The target is a lysozyme inhibitor from Variovorax, and the sequence shown may be one domain of it.
Target sequence: MQKAWLKALGPRETDRWLVRREGPAPEPQWVTVDGTRYLLHAFCKPHDCHDNNAIALYDQGSGGIYGLVQRDGRNKLVGAPPPALAPQLERLWREQWRQKN
Starting nanobody sequence: EVQLVESGGGLVQAGGSLRLFCAASGFTVSNYAVAWLRQAPGKRREWVALIGTVGPLYYADSVKDRFTISRDNAKNTVSLQMNSLKPEDTAIYFCARVSENYKLLWGQGTQVTVSS
The structures and effects described here are all calculated by a structure prediction model, not measured, and real binding may differ.

Step 1 joins two edits, A33Y + Y58K, with residues numbered sequentially along each chain. The binder's Ala33, in the first binding loop (CDR1), only grazes the target's Pro87 and Glu90. Its Tyr58, at the end of CDR2, lies against the target's Pro83. What happens when the small residue becomes a large aromatic and the aromatic becomes a charged chain?

Result: the pair is strongly disfavored by the calculation, and the parent sequence stays as it was. The model no longer settles on a trustworthy placement of the binder, so no new contacts can be read. Tyr33 may be too bulky for its spot, and Lys58 gives up an aromatic surface against proline, but the two effects cannot be separated here.

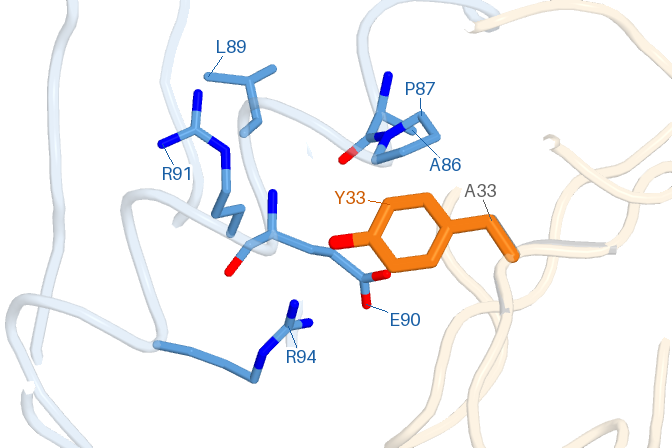
Close-up of A33Y laid onto the earlier design's pose, with the old side chain gray, the new one orange, and target residues including Pro87, Glu90 and Arg94 blue. Each close-up shows one of several predicted models, with close polar atoms joined by dashes; some don't hold up in repeat predictions, and the text doesn't count them.

Step 2 stays within CDR3, the third binding loop, and combines S99D + N101G. In the parent sequence Ser99 only brushes the target's Pro87, and Asn101 has no lasting contact with the target. Can changes at two such lightly engaged positions matter?

Result: the pair is predicted to be beneficial, by a clear margin, and both edits are carried forward. Asp99 still only brushes Pro87, while Gly101 comes lightly near the target's Asp34 and Gln88. The binder's Tyr102 gives up its contact with Leu85. These small shifts do not explain the gain, and nothing here shows which edit matters more.

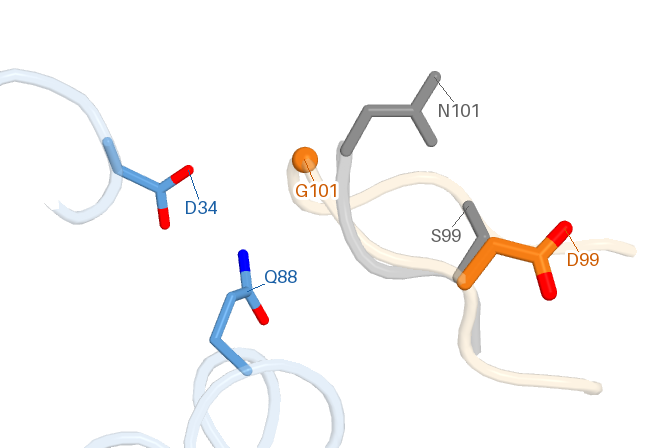
Close-up of S99D and N101G, with the target's Asp34 and Gln88 drawn.

Step 3 makes a subtle swap, L57I, in CDR2. Leu57 of the parent sequence rests on the target's Asn75 and Leu77, which lie in strands, and on the helical Glu90. Isoleucine has the same number of atoms and is just as greasy, but it branches closer to the backbone. Does the difference in shape count?

Result: L57I is computed to be highly unfavorable, and it is dropped. The model finds no dependable arrangement of the complex, so Ile57's contacts are unknown. Since size and polarity barely change, the altered shape is the likeliest cause.

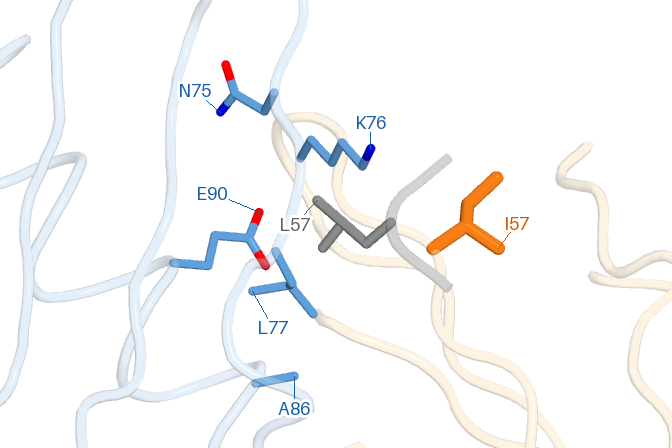
Close-up of L57I, with target residues including Asn75, Leu77 and Glu90 drawn.

Step 4 turns to charge with E100S in CDR3. Glu100 lies against the target's Pro87, Gln88 and Arg91, and its negative charge forms a salt bridge with the positive Arg91. How well does a short, neutral serine stand in?

Result: the variant is predicted to bind more weakly, and the parent sequence is kept. Ser100 does little more than graze Gln88, the salt bridge is gone, and the binder's Leu57 also loses its contact with Glu90. The likely reason is the missing negative charge opposite arginine.

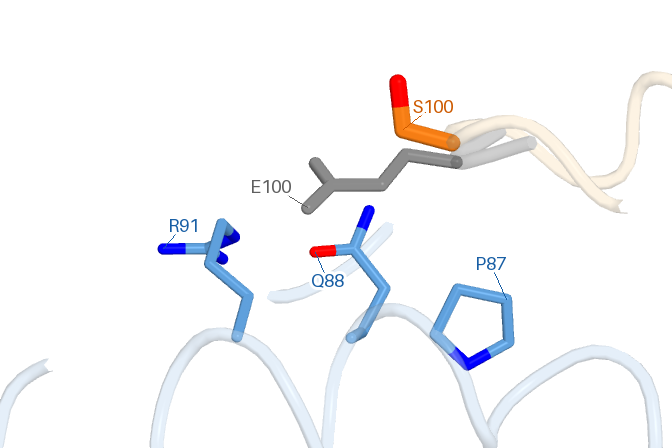
Close-up of E100S, with the target's Pro87, Gln88 and Arg91 drawn.

Step 5 pairs N31D + D99T. Asn31, in CDR1, has no lasting contact with the target, and Asp99, in CDR3, only brushes Pro87. One edit adds a negative charge and the other removes one. Where does the balance fall?

Result: the combination is disfavored by the calculation, and neither edit is kept. Neither Asp31 nor Thr99 holds on to the target. Nearby, Tyr102 gains a contact with Gln88, but Glu100 loses both its packing there and its salt bridge with Arg91. That lost charge pairing probably contributes, though the blame cannot be assigned to either edit.

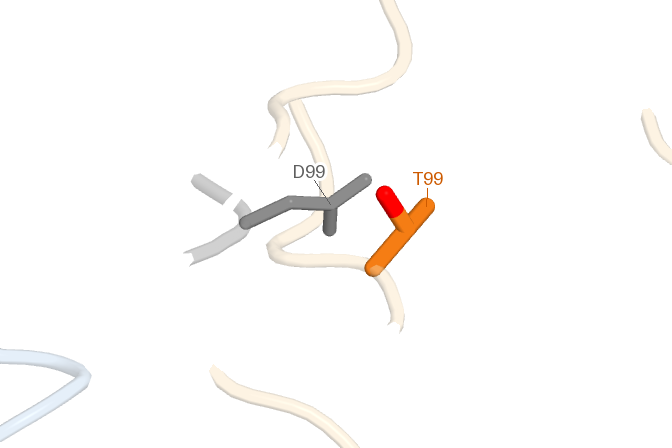
Close-up of D99T, where no target residue is close enough to be drawn.

Step 6 tries L50W in CDR2. In the parent sequence Leu50 sits lightly beside the target's helical Pro83 and Ala86. Tryptophan offers a much larger nonpolar surface. Is there room to use it?

Result: L50W is predicted to be severely deleterious, and leucine remains. No reliable pose emerges for the tryptophan variant, so its contacts cannot be described. Excess size is the simplest explanation, as both residues are largely nonpolar.

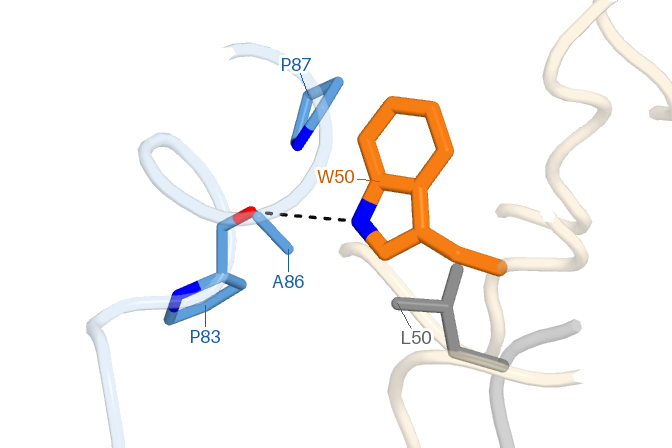
Close-up of L50W, with the target's Pro83, Ala86 and Pro87 drawn.

Step 7 returns to position 100 with E100P. The parent sequence still has Glu100 against Pro87, Gln88 and Arg91, with its salt bridge to Arg91 intact. What does a rigid, uncharged proline do in its place?

Result: this edit, too, is computed to be unfavorable, and glutamate stays. Pro100 keeps only a faint touch on Gln88. Serine and proline differ greatly, yet both lack the negative charge, which fits the idea that Arg91 wants an acidic partner.

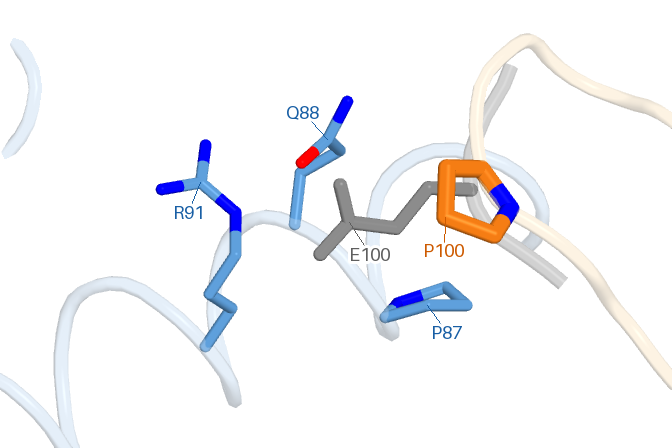
Close-up of E100P, with the target's Pro87, Gln88 and Arg91 drawn.

Step 8 places a branched nonpolar residue in CDR2 with P56V. Pro56 hardly meets the target, coming near only Asn75. Would valine find more to do there?

Result: P56V is strongly favored by the calculation and joins the parent sequence. Val56 now nestles against the target's Leu68, Asn75, Leu77 and Glu90. Ala33 gains packing on Pro87, and Leu50 settles on Pro83 and Ala86, while Leu57 gives up its contacts with Asn75, Leu77 and Glu90. A plausible reason is that valine offers a nonpolar surface to the two target leucines.

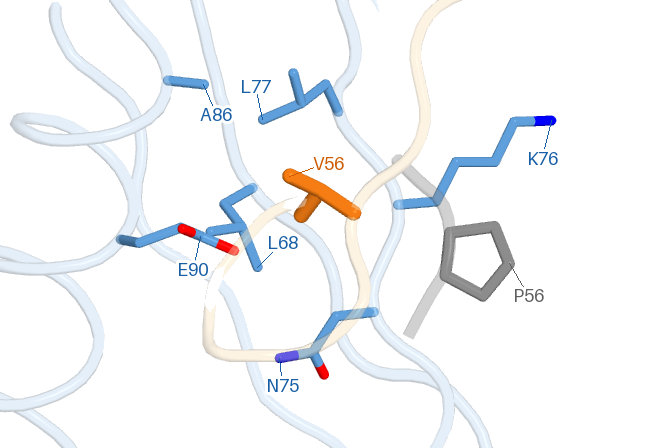
Close-up of P56V, with target residues including Leu68, Asn75, Leu77 and Glu90 drawn.

Step 9 trims a single methyl group with T53S, also in CDR2. Thr53 hydrogen-bonds to the target's Glu90 through its backbone, and its side chain bonds to Glu90 and Arg94. Serine keeps the hydroxyl but is smaller. Does the trim help, hurt or pass unnoticed?

Result: the variant is predicted to bind more tightly, by a clear margin, and Ser53 is carried forward. Both kinds of hydrogen bond to Glu90 remain, while the one to Arg94 disappears. The contacts alone therefore do not account for the gain; a better fit for the smaller side chain is only a possibility.

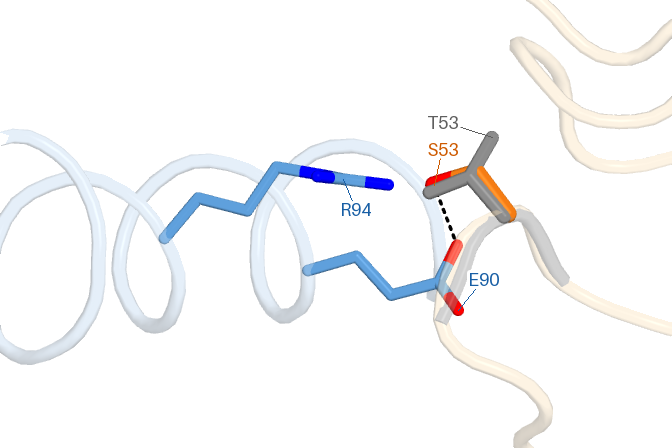
Close-up of T53S, with the target's Glu90 and Arg94 drawn.

Step 10 exchanges one aromatic for another with Y58W. Tyr58 lies on the target's Pro83. Does the larger ring system of tryptophan change anything?

Result: the edit is predicted to be neutral, so the parent sequence is left alone. Trp58 lies on Pro83 just as tyrosine does. Either aromatic ring seems able to cover the proline.

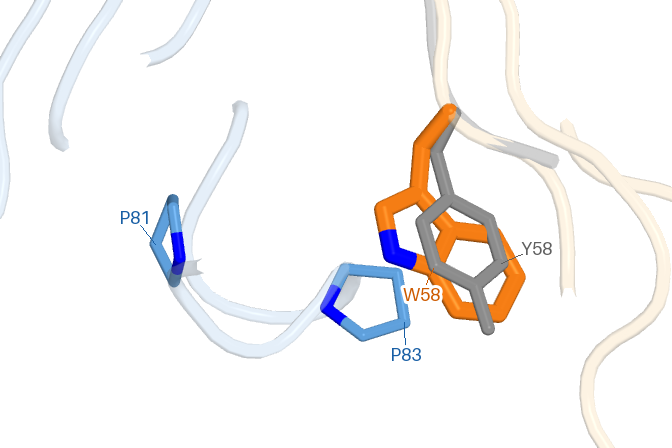
Close-up of Y58W, with the target's Pro81 and Pro83 drawn.

Step 11 gives a side chain to a residue that has none, with G52H in CDR2. Gly52 passes close to the target's Glu90 with only a slight touch. Could a histidine here make use of that acidic neighbor?

Result: G52H is computed to be very unfavorable, and glycine stays. The model cannot place the variant with any confidence, so whether His52 would reach Glu90 is unknown. The added bulk, where glycine had only a hydrogen, is the likely problem.

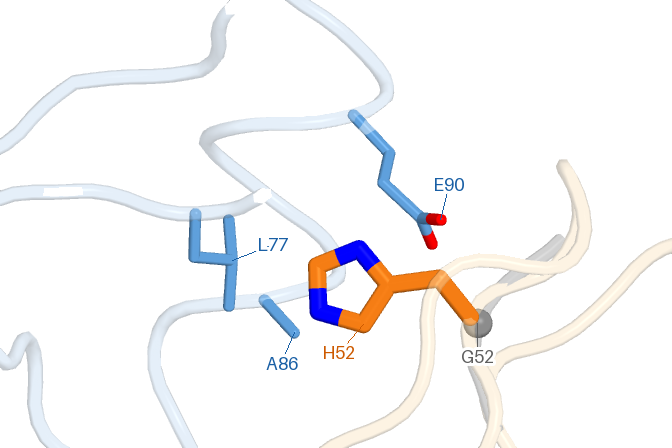
Close-up of G52H laid onto the earlier design's pose, with the target's Leu77, Ala86 and Glu90 drawn.

Step 12 tests V56T. Val56 packs on the target's Leu68, Asn75, Leu77 and Glu90. Threonine is almost the same size and shape but carries a hydroxyl. Does a chance to hydrogen-bond improve the position?

Result: the variant is predicted to bind more weakly, and valine is retained. Thr56 keeps all of valine's contacts, adds Lys76, and even gains a hydrogen bond to Glu90. Meanwhile Val54 loses its backbone hydrogen bond to Asn75 and its packing on Arg94. The cost of placing a polar group beside leucines may outweigh the new bond.

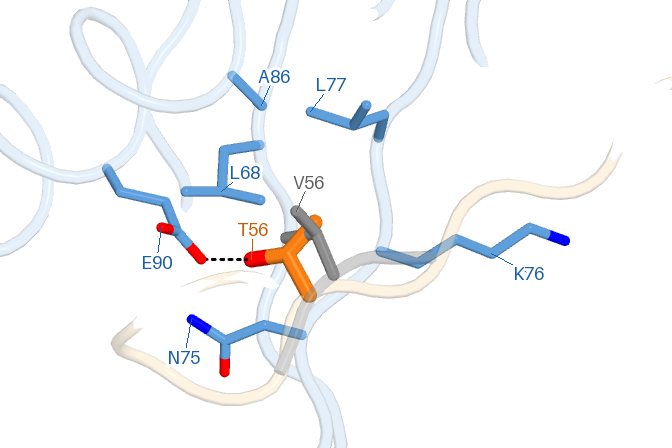
Close-up of V56T, with target residues including Leu68, Lys76, Leu77 and Glu90 drawn.

Step 13 combines V56L + D99S. Val56 has the contacts just described, and Asp99 only brushes Pro87. Leucine is nonpolar like valine but longer, while serine removes a charge. How do they fare together?

Result: the pair is strongly disfavored by the calculation, and the parent sequence stands. No believable pose is found, so neither new residue's contacts are known. Leucine's extra size is a possible cause, but this step cannot separate it from the change at position 99.

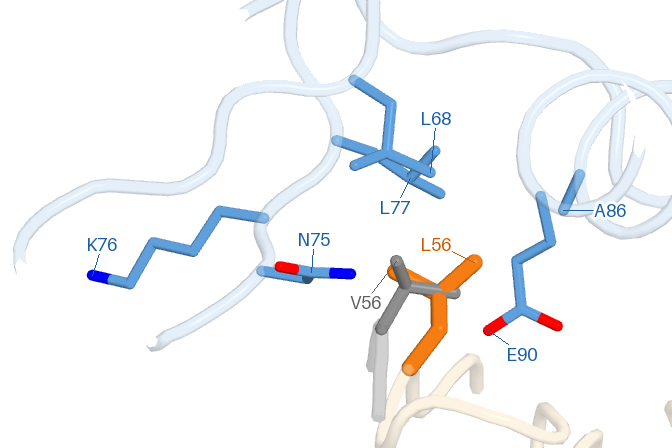
Close-up of V56L, with target residues including Leu68, Asn75, Leu77 and Glu90 drawn.

Step 14 replaces an aromatic in CDR3 with Y102V. Tyr102 touches the target's Asp34, in a loop, and Ala84, in a helix. How much does the interface rely on that ring?

Result: very little, it seems, as Y102V is predicted to be neutral and is not adopted. Val102 still packs on Ala84 but lets go of Asp34. A modest nonpolar contact with the alanine may be all that this position needs.

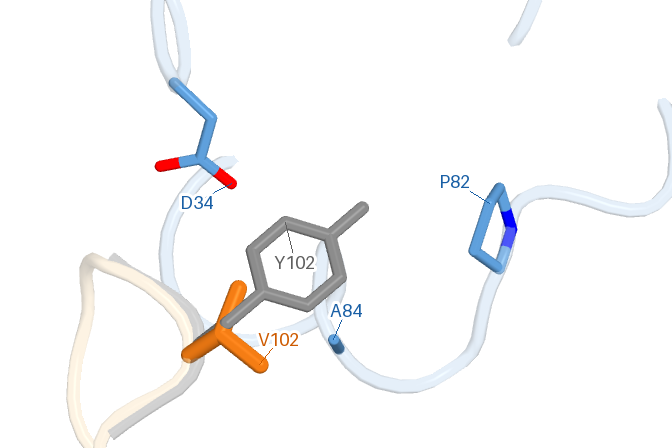
Close-up of Y102V, with the target's Asp34, Pro82 and Ala84 drawn.

Step 15 revisits position 53 with S53Y. Ser53 hydrogen-bonds to Glu90 through both backbone and side chain. Tyrosine also has a hydroxyl, but at the end of a large ring. Is greater reach an advantage?

Result: the edit is predicted to be deleterious, and serine is kept. Tyr53 does make new contacts: its side chain hydrogen-bonds to the backbone of Pro87 and Arg91 and packs on Pro87 and Glu90, while its backbone bond to Glu90 persists. Gly55 also gains a backbone hydrogen bond to Glu90. But Val54 loses its packing on Asn75 and Arg94, and Glu100 its packing on Pro87. The bulky ring probably disturbs its neighbors.

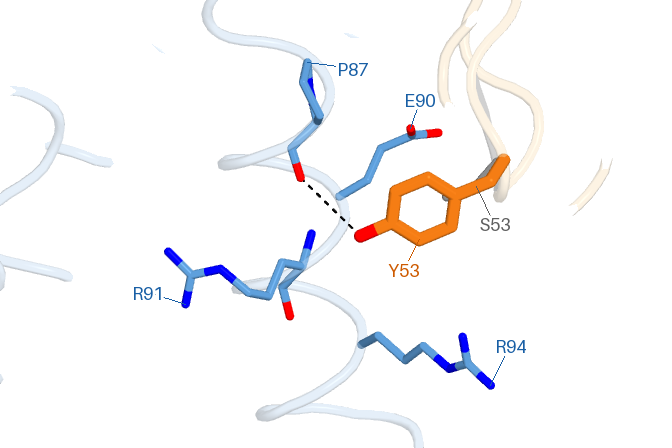
Close-up of S53Y, with the target's Pro87, Glu90, Arg91 and Arg94 drawn.

Step 16 makes V56L on its own. Val56 still packs on Leu68, Asn75, Leu77 and Glu90, and Asp99 is now left untouched. What does the longer side chain do by itself?

Result: V56L alone is computed to be highly unfavorable, and valine remains. Again the model offers no pose to rely on. This edit is therefore enough to cause a large predicted loss without any change at position 99, and leucine's greater size is the likely reason.

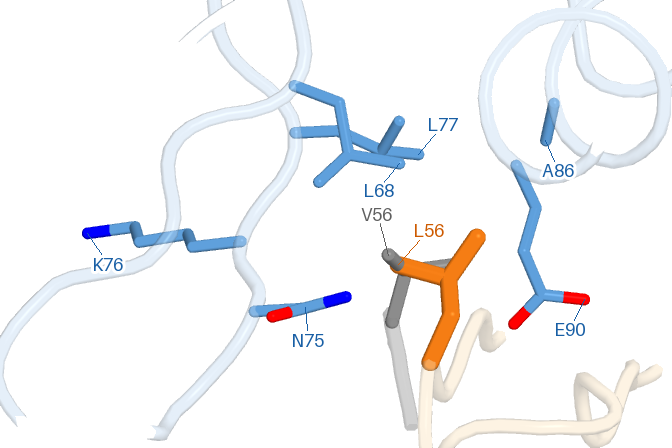
Close-up of V56L as a single edit, with target residues including Leu68, Asn75, Leu77 and Glu90 drawn.

Step 17 fills two CDR2 glycines at once, with G52W + G55Q. Gly52 lightly touches Glu90, and Gly55 comes near Asn75 and Glu90. Can this part of the loop take a large aromatic and a longer polar chain?

Result: the pair is predicted to be strongly deleterious, and both glycines stay. The complex has no dependable predicted arrangement. Added bulk is again the likely trouble, consistent with histidine at position 52, but the share due to Gln55 is unknown.

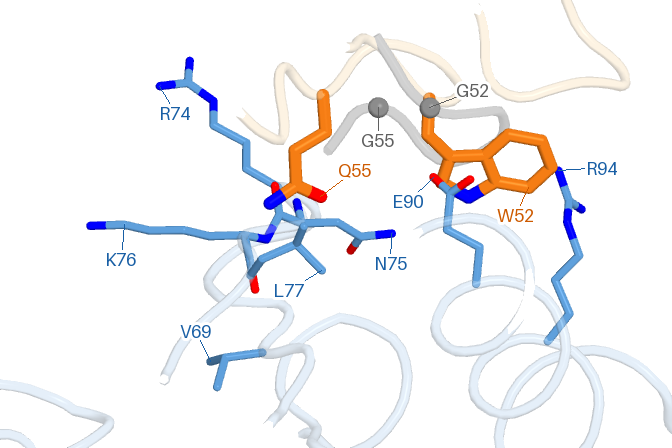
Close-up of G52W and G55Q laid onto the earlier design's pose, with target residues including Asn75, Leu77, Glu90 and Arg94 drawn.

The overall best design is the parent sequence as it now stands, carrying T53S, P56V, S99D and N101G. It is predicted to be far better than the starting nanobody, with a confidently modelled interface.
Final nanobody sequence: EVQLVESGGGLVQAGGSLRLFCAASGFTVSNYAVAWLRQAPGKRREWVALIGSVGVLYYADSVKDRFTISRDNAKNTVSLQMNSLKPEDTAIYFCARVDEGYKLLWGQGTQVTVSS

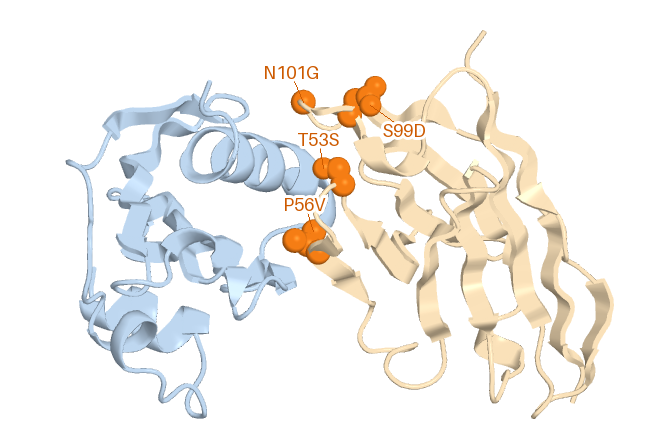
The whole final complex, with the target pale blue, the binder pale orange, and the side chains that differ from the start shown as orange spheres.

What this target wants, as far as the predictions go, is a closely fitted CDR2 and an acidic residue in CDR3. At position 56 they favor valine, which is nonpolar and compact, against the target's Leu68 and Leu77; proline reaches too little, threonine is less favored despite an extra hydrogen bond, and leucine is strongly disfavored. At position 53 a small hydroxyl residue beside Glu90 does best, with serine ahead of threonine and tyrosine behind serine.

Position 100 calls for a negative charge facing Arg91, since both neutral replacements fare worse. Position 58 suits an aromatic on Pro83, tyrosine or tryptophan alike; lysine was tried only alongside A33Y, so its own effect is open. Position 102 is tolerant, with valine matching tyrosine.

Bulk is the main thing to avoid in CDR2. Leucine is preferred to tryptophan at position 50, and glycine to histidine at position 52. Keeping Gly55 and a small residue at position 33 is prudent, though larger residues there were tested only in pairs. Leucine also beats isoleucine at position 57, but that comparison predates Val56, which took over much of Leu57's contact area. Asp99 and Gly101 are favored together, with their separate contributions unresolved. Trp47, Val54 and Val98 also contact the target in the final model, but no edit tests them. The broader lesson is that a new contact is worth having only if its neighbors keep theirs.